Designing a minibinder against a Hyphomonas ribosomal subunit interface protein

The target, a ribosomal subunit interface protein from an unclassified Hyphomonas: MHIQINTDENVEGSEELSAHISTEIHTRLDRYSEHISRIEVHLSDGNADKSGAHDKRCLIEARIEGRQPEVASDEADTLEGAWSGAAKKLQHVLETTLGKRNHVKGAETIRTGEL

The starting minibinder, 89 residues long: SDEDEREAERYKRRIRRVARQARRAIRNGDPEADALMRELTDLFFDFAQIARDGDIDDIPIIREVMSWIARRFRTAYRLYKAAKRRAAQ

The predicted pose of the binder on its target:
């Protein structure tokens, strides 16, 4: 499972941040790692001048062997909130599509708002 | 629903147009490339917000559109990064 972390110029990116995100994603998605060929994480700062919350943004694309890619995203007040929230949503999507397909009730529902 | 499908198609068309403009600006060295990539990012998260607000609630449509947009963004983003790398030489 290859993890690519991309940040725009306005995001305070570092090797330390990239390693932290990669480790956390590996921890969350380890059980699906045989099915995932690549994960691409995009971090951006939407508009620091906008009033209100949630100006940090994260999009995560998981490329799954033999299947359509799955995508999750989140927005938060902090970079960690954005990427952590996106990773959690992606984990839920993968649990629904990959982790539960082997049970009678597997793949039944993804609730509105989880994407 | 027919209404969700029509709204999804409007977003797809807009994103296709902006992604094409971004790729053209990148190839031409046009300074508008930065603004167009930002607009492409904004369109993705605008659609994600519409889905969270429940204005479109057809889950298969939402997943299809999110995946379709992410692919367009990824393609444009790779060209953008490659062009930035070349300009720095």
């Amino acid at each position: 499972m290859h993890i690519q972390i991309n940040t725009d110029e306005n995001v305070e990116g570092s090797e330390e941040l990239s390693a932290h995100i990669s480790t956390e994603i590996h921890t969350r998605l380890d059980r699906y790692s045989e099915h995932i060929s690549r994960i691409e994480v995009h971090l951006s700062d939407g508009n620091a001048d906008k009033s209100g919350a949630h100006d940090k943004r994260c999009l995560i694309e998981a490329r799954i062997e033999g299947r359509q890619p799955e995508v999750a995203s989140d927005e938060a007040d902090t970079l960690e909130g954005a990427w952590s929230g996106a990773a959690k949503k992606l984990q839920h999507v993968l649990e629904t599509t990959l982790g539960k397909r082997n049970h009678v009730k597997g793949a039944e529902t993804i609730r509105t708002g989880e994407l | 629903s027919d209404e969700d499908e029509r709204e999804a198609e409007r977003y797809k068309r807009r994103i296709r147009r902006v992604a094409r403009q971004a790729r053209r600006a990148i190839r031409n060295g046009d300074p508008e490339a930065d603004a167009l990539m930002r607009e492409l990012t904004d369109l993705f998260f605008d659609f994600a917000q519409i889905a969270r607000d429940g204005d479109i609630d057809d889950i298969p449509i939402i997943r299809e559109v999110m995946s379709w947009i992410a692919r367009r963004f990824r393609t444009a983003y790779r060209l953008y990064k490659a062009a930035k790398r070349r300009a720095a030489q």

The site centres on the target's strands, where hydrophobic Leu59 and Val71 lie among charged residues such as Arg57, Glu61 and Glu75. The binder meets them with its second and third helices. All structures and outcomes here are computed, and none has been confirmed by experiment. Each candidate is compared with the working design, the best one so far.

1. What happens with F45L and R52S, both in helix 2? Prediction: the pair is strongly deleterious. Binder Phe45 rests against target Arg57, Cys58, Leu59, Ser73 and Glu75, while binder Arg52 forms a salt bridge with that glutamate. Without the ring and the charge, the binder cannot be placed reliably, and either loss could be responsible.

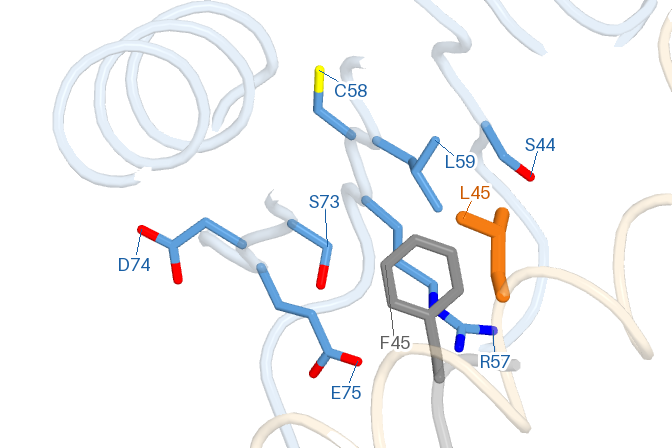
F45L near target Arg57, Leu59 and Glu75, with the old side chain gray, the new one orange and target residues blue. These views use one predicted model apiece and draw its polar contacts as dashes; the text counts only contacts that most of the models share.

2. How do T41Q in helix 2 and M66W in helix 3 fare? Prediction: they come out far behind. Binder Thr41 only grazes target Ser44 and Arg57, as binder Met66 does target Val71 and Ser73. The candidate has no dependable placement; bulky tryptophan may crowd the interface, but its effect is not isolated.

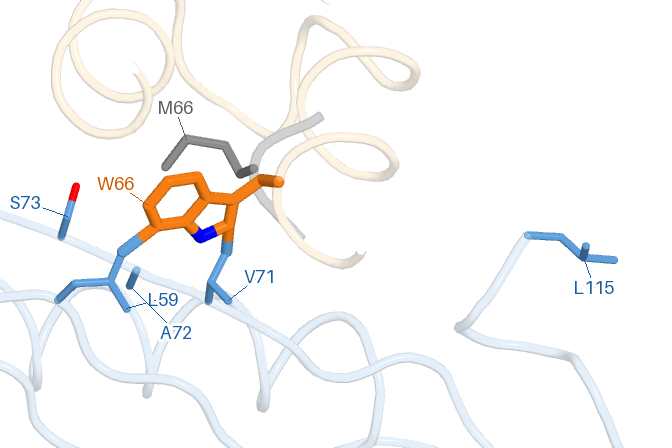
M66W beside target Leu59, Val71 and Ser73.

3. What about F45Y in helix 2 with I62R in helix 3? Prediction: a weaker binder is expected. One substitution adds a hydroxyl to a packed ring, and the other puts a charge where binder Ile62 meets target Leu115. Both could disturb nonpolar packing, though the new arrangement is too uncertain to tell.

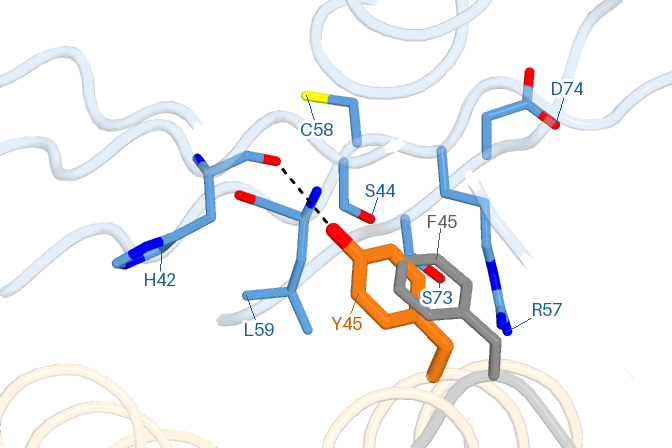
F45Y among target Arg57, Cys58, Leu59 and Ser73.

4. What follows from I59L in a loop and Y77S in helix 3? Prediction: the candidate falls behind. Binder Ile59 lies against target Ile110 and Thr112, whereas leucine finds no lasting partner. Binder Tyr77 covers target Asn6 and His42, whereas serine just brushes the histidine. Lost packing at either position may matter.

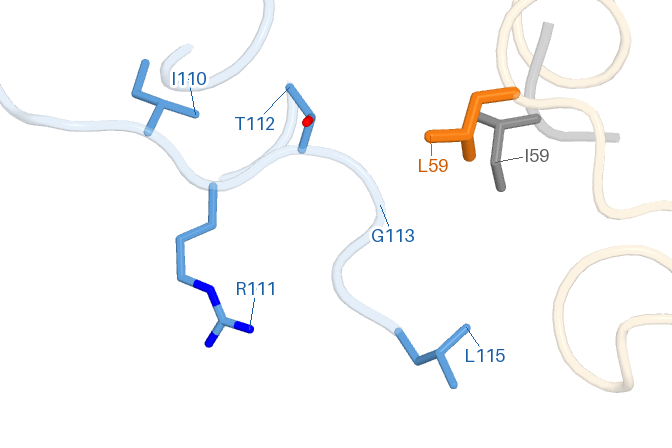
I59L with target Ile110, Thr112 and Leu115.

5. What do T41R in helix 2 and E64D in helix 3 do? Prediction: they are beneficial together. Where threonine hardly reached the target, binder Arg41 forms a salt bridge with target Asp8 and leans on Ser44. Binder Asp64 skims target Gln68, where glutamate had no stable contact. The long, positive arginine is the likelier contributor, though this pair cannot prove it. Both substitutions enter the working design.

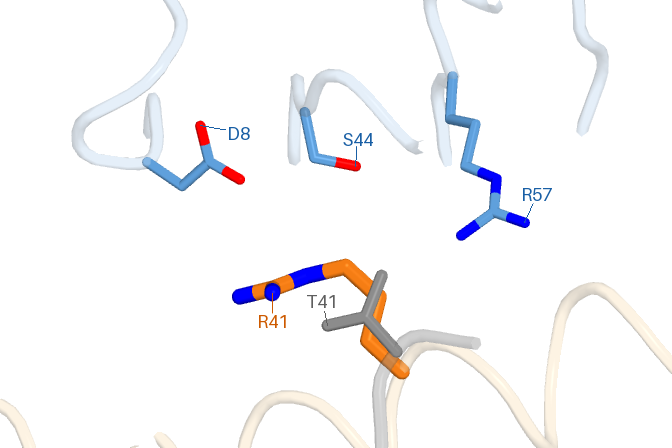
T41R with target Asp8, Ser44 and Arg57.

6. How does R52Q in helix 2 fare? Prediction: a much weaker binder is expected. Neutral glutamine cannot keep binder Arg52's salt bridge to target Glu75, and no convincing complex emerges. In the present arrangement, that attraction seems to outweigh any repulsion from nearby target Lys89.

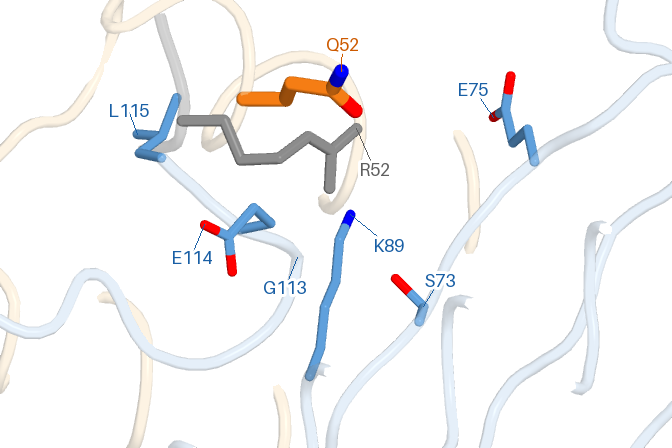
R52Q near target Ser73, Glu75 and Lys89.

7. What is the effect of A48G in helix 2? Prediction: it is strongly deleterious. Binder Ala48 touches target Ser73 only lightly, yet with glycine the binder's placement becomes uncertain. That contact explains little; glycine may loosen the helix or leave a gap at the interface.

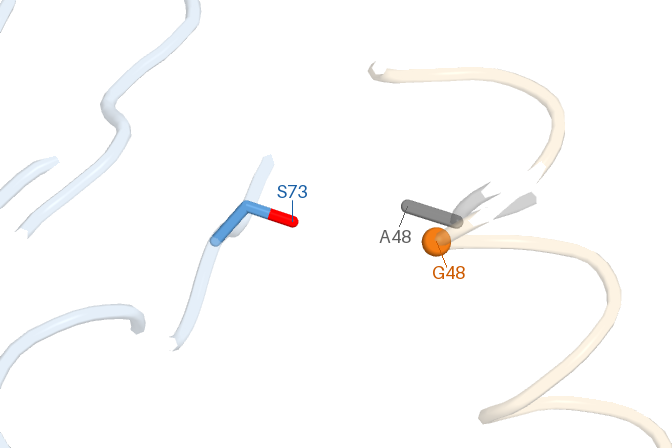
A48G opposite target Ser73.

8. What comes of R63L and R71N, both in helix 3? Prediction: the pair finishes far behind. Binder Arg63 now grazes target Val93, Thr96 and Thr97, and binder Arg71 grazes target Glu61. The candidate lacks a reliable orientation, which such faint contacts do not explain.

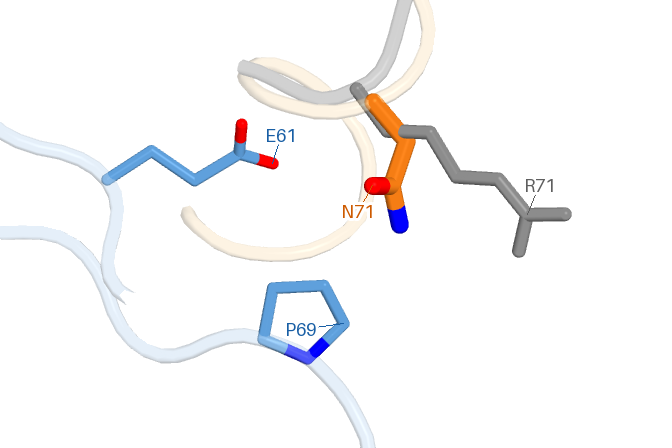
R71N, overlaid on the earlier design's pose, near target Glu61 and Pro69.

9. What does R74Y in helix 3 do? Prediction: it is deleterious. Binder Arg74 forms a salt bridge with target Glu61, despite lying near target Arg63. Tyrosine packs against target Glu40, His42, Leu59 and Glu61 and hydrogen-bonds to the backbone of the first three. These gains apparently fail to repay the lost bridge and binder Arg41's lost packing on target Ser44.

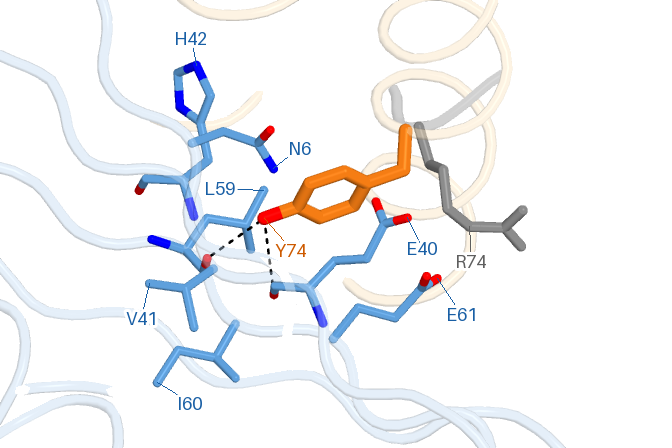
R74Y among target Glu40, His42, Leu59 and Glu61.

10. What about F45Y alone in helix 2? Prediction: it comes out far behind. Binder Tyr45 keeps most of phenylalanine's neighbours and hydrogen-bonds to the backbone of target Cys58 and Leu59, but no longer packs against Leu59. This patch appears to prefer a wholly nonpolar ring, perhaps because burying a hydroxyl is costly.

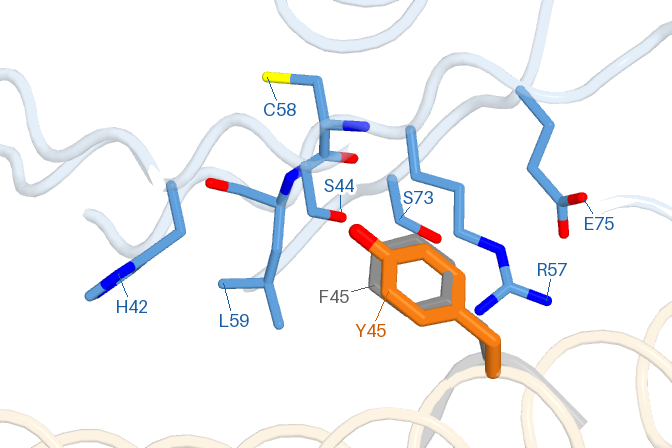
F45Y with target Arg57, Cys58, Leu59 and Glu75.

11. And Y77S alone in helix 3? Prediction: a much weaker binder is expected. Serine gives up the ring's packing on target Asn6 and His42. Binder Phe45 also loses target Ser73 and Glu75, although binder Arg41 gains packing on target Asp8. The tyrosine may therefore help seat both helices.

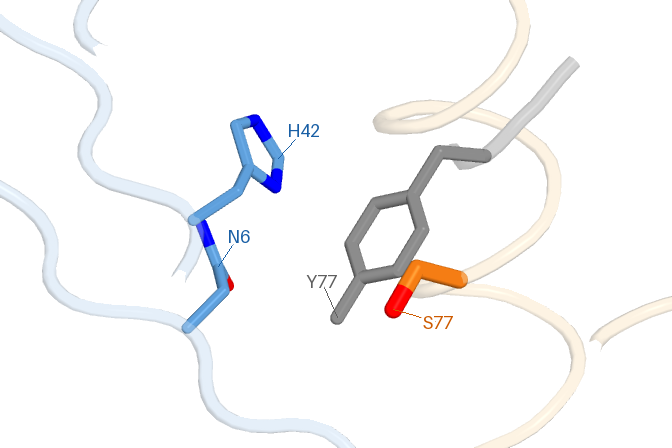
Y77S beside target Asn6 and His42.

12. What happens with A48T in helix 2? Prediction: it is strongly beneficial. Alanine merely brushed target Ser73, but binder Thr48 nestles against Val71, Ala72 and Ser73, its branched side chain probably filling spare room. The binder shifts: its Phe45 reaches target Asp74, its Asp46 pairs with target Arg57, and its Gln49 hydrogen-bonds to target Ser73. Meanwhile, binder Phe44 leaves Ser73, and binder Arg52 leaves target Glu75 and Lys89. A48T joins the working design.

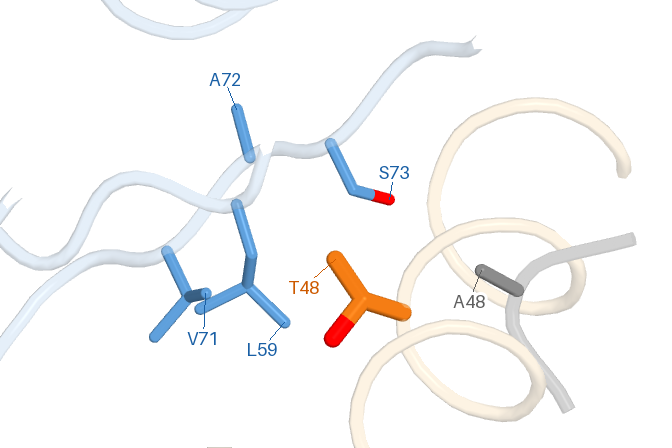
A48T with target Val71, Ala72 and Ser73.

13. How does R41P in helix 2 fare? Prediction: it falls far behind. Proline removes the arginine that engages target Asp8 and Ser44, and the modelled complex becomes unreliable. Lacking a backbone amide hydrogen, proline may also disrupt the helix.

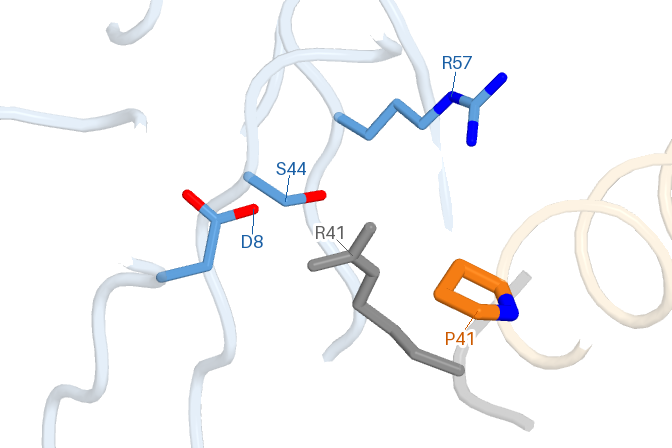
R41P near target Asp8, Ser44 and Arg57.

14. What follows from Q49M and R52N, both in helix 2? Prediction: the candidate comes out ahead. Binder Gln49 hydrogen-bonded to target Ser73 and Lys89; methionine packs against Ser73 and Asp74 and bonds to Ser73 through its own backbone. Binder Arg52 had moved to target Glu70, Val71 and Val93; asparagine hydrogen-bonds to the backbone of Val71 and Ser73 and rests on Ala72 and Lys89. Binder Asp57 and Asp58 also gain contacts with a target helix. The earlier shift may have made Arg52's charge dispensable, but neither substitution can be credited alone. Both are carried forward.

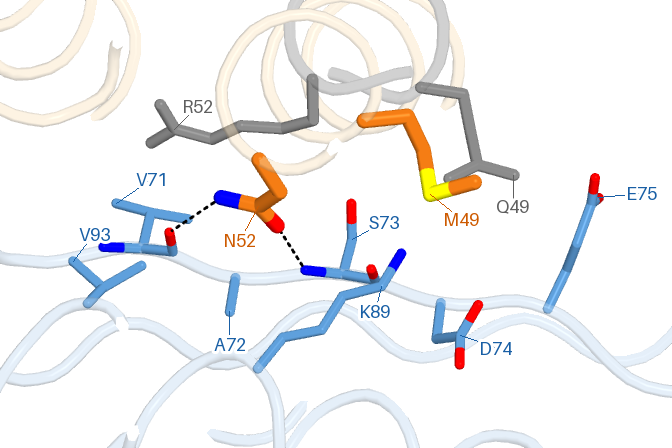
R52N and Q49M with target Val71, Ser73, Asp74 and Lys89.

15. What do D58E in the loop and R63L in helix 3 do? Prediction: together they are strongly deleterious. Binder Asp58 sits against target Thr96, while binder Arg63 now hydrogen-bonds to target Gln68 and pairs with Glu70. Leucine can make neither polar link, which may explain why no trustworthy complex appears, but R63L is not tested alone.

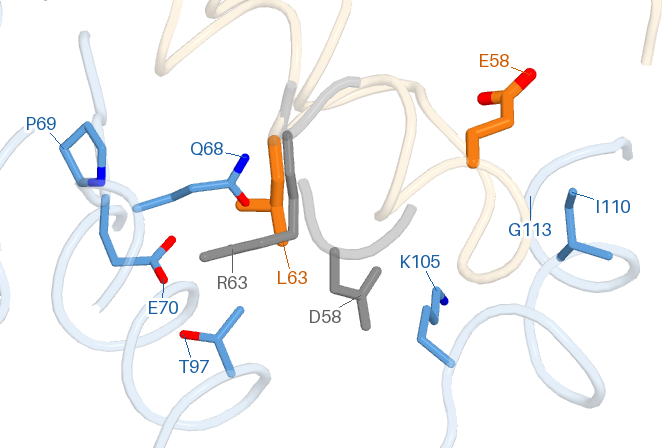
R63L and D58E, overlaid on the earlier design's pose, near target Gln68, Glu70 and Thr97.

16. What is the effect of R38A in helix 2? Prediction: it is roughly neutral. Binder Arg38 forms a salt bridge with target Glu9, whereas alanine makes no consistent contact. This bridge to a loop seems to add little, perhaps because water competes for both charges. The working design keeps its arginine.

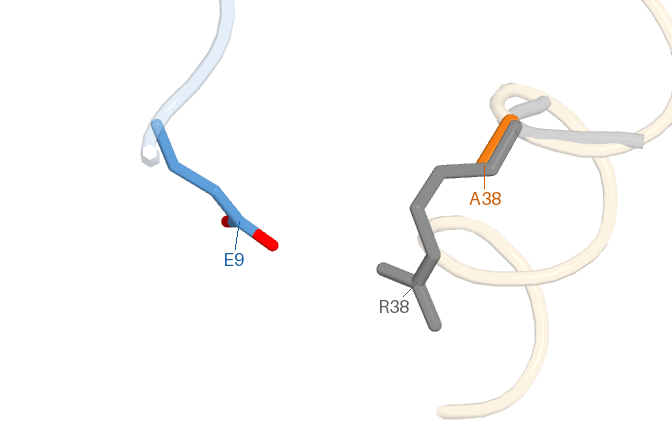
R38A opposite target Glu9.

17. What comes of F44V in helix 2 and I56V in the loop? Prediction: a weaker binder is expected. Binder Phe44 spans target Leu59 and Val71, but valine reaches only Leu59. Binder Thr48 and Phe73 gain contact with that leucine, while other links vanish, including binder Asp53's salt bridge to target Lys89. Position 56 has no stable target contact either way, so the missing ring is the likelier, though unproven, cause.

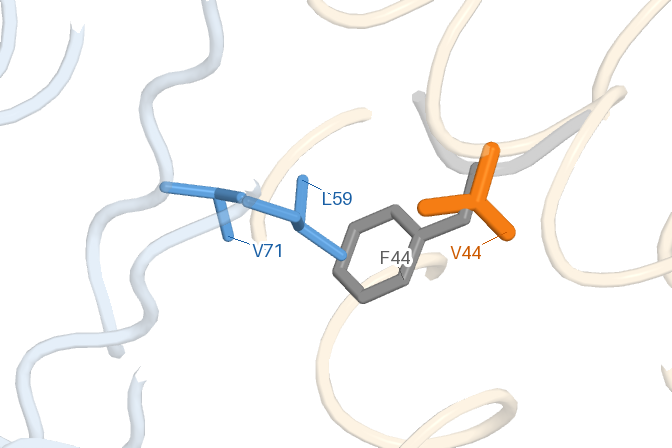
F44V with target Leu59 and Val71.

The best design overall carries T41R, A48T, Q49M, R52N and E64D, and comes out far ahead of the start in the prediction: SDEDEREAERYKRRIRRVARQARRAIRNGDPEADALMRELRDLFFDFTMIANDGDIDDIPIIRDVMSWIARRFRTAYRLYKAAKRRAAQ

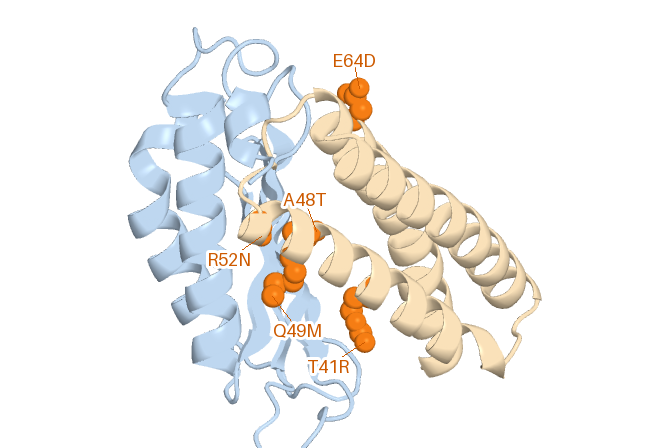
The whole final complex, with the target pale blue, the binder pale orange and side chains that differ from the start as orange spheres.

What, then, does this target want from a binder? The predictions favor a second helix fitted closely to the target's strands, with phenylalanines at binder positions 44 and 45 and a small, branched threonine at 48 against target Val71 to Ser73. With that threonine present, they favor methionine at 49 together with asparagine at 52, whose short amide suits the strand's backbone.

Around this core, they favor binder Tyr77 on target Asn6 and His42, and designs with arginines at 41, 63 and 74 facing target Asp8, Glu70 and Glu61, respectively. Binder Arg38 appears optional. They disfavor proline at 41, glycine at 48, a hydroxyl on the ring at 45, smaller replacements for the aromatic residues tested, and glutamine at 52 while that position still pairs with target Glu75. Extra hydrogen bonds are no guarantee of a better prediction when they come at the expense of nonpolar packing or a well-placed charge.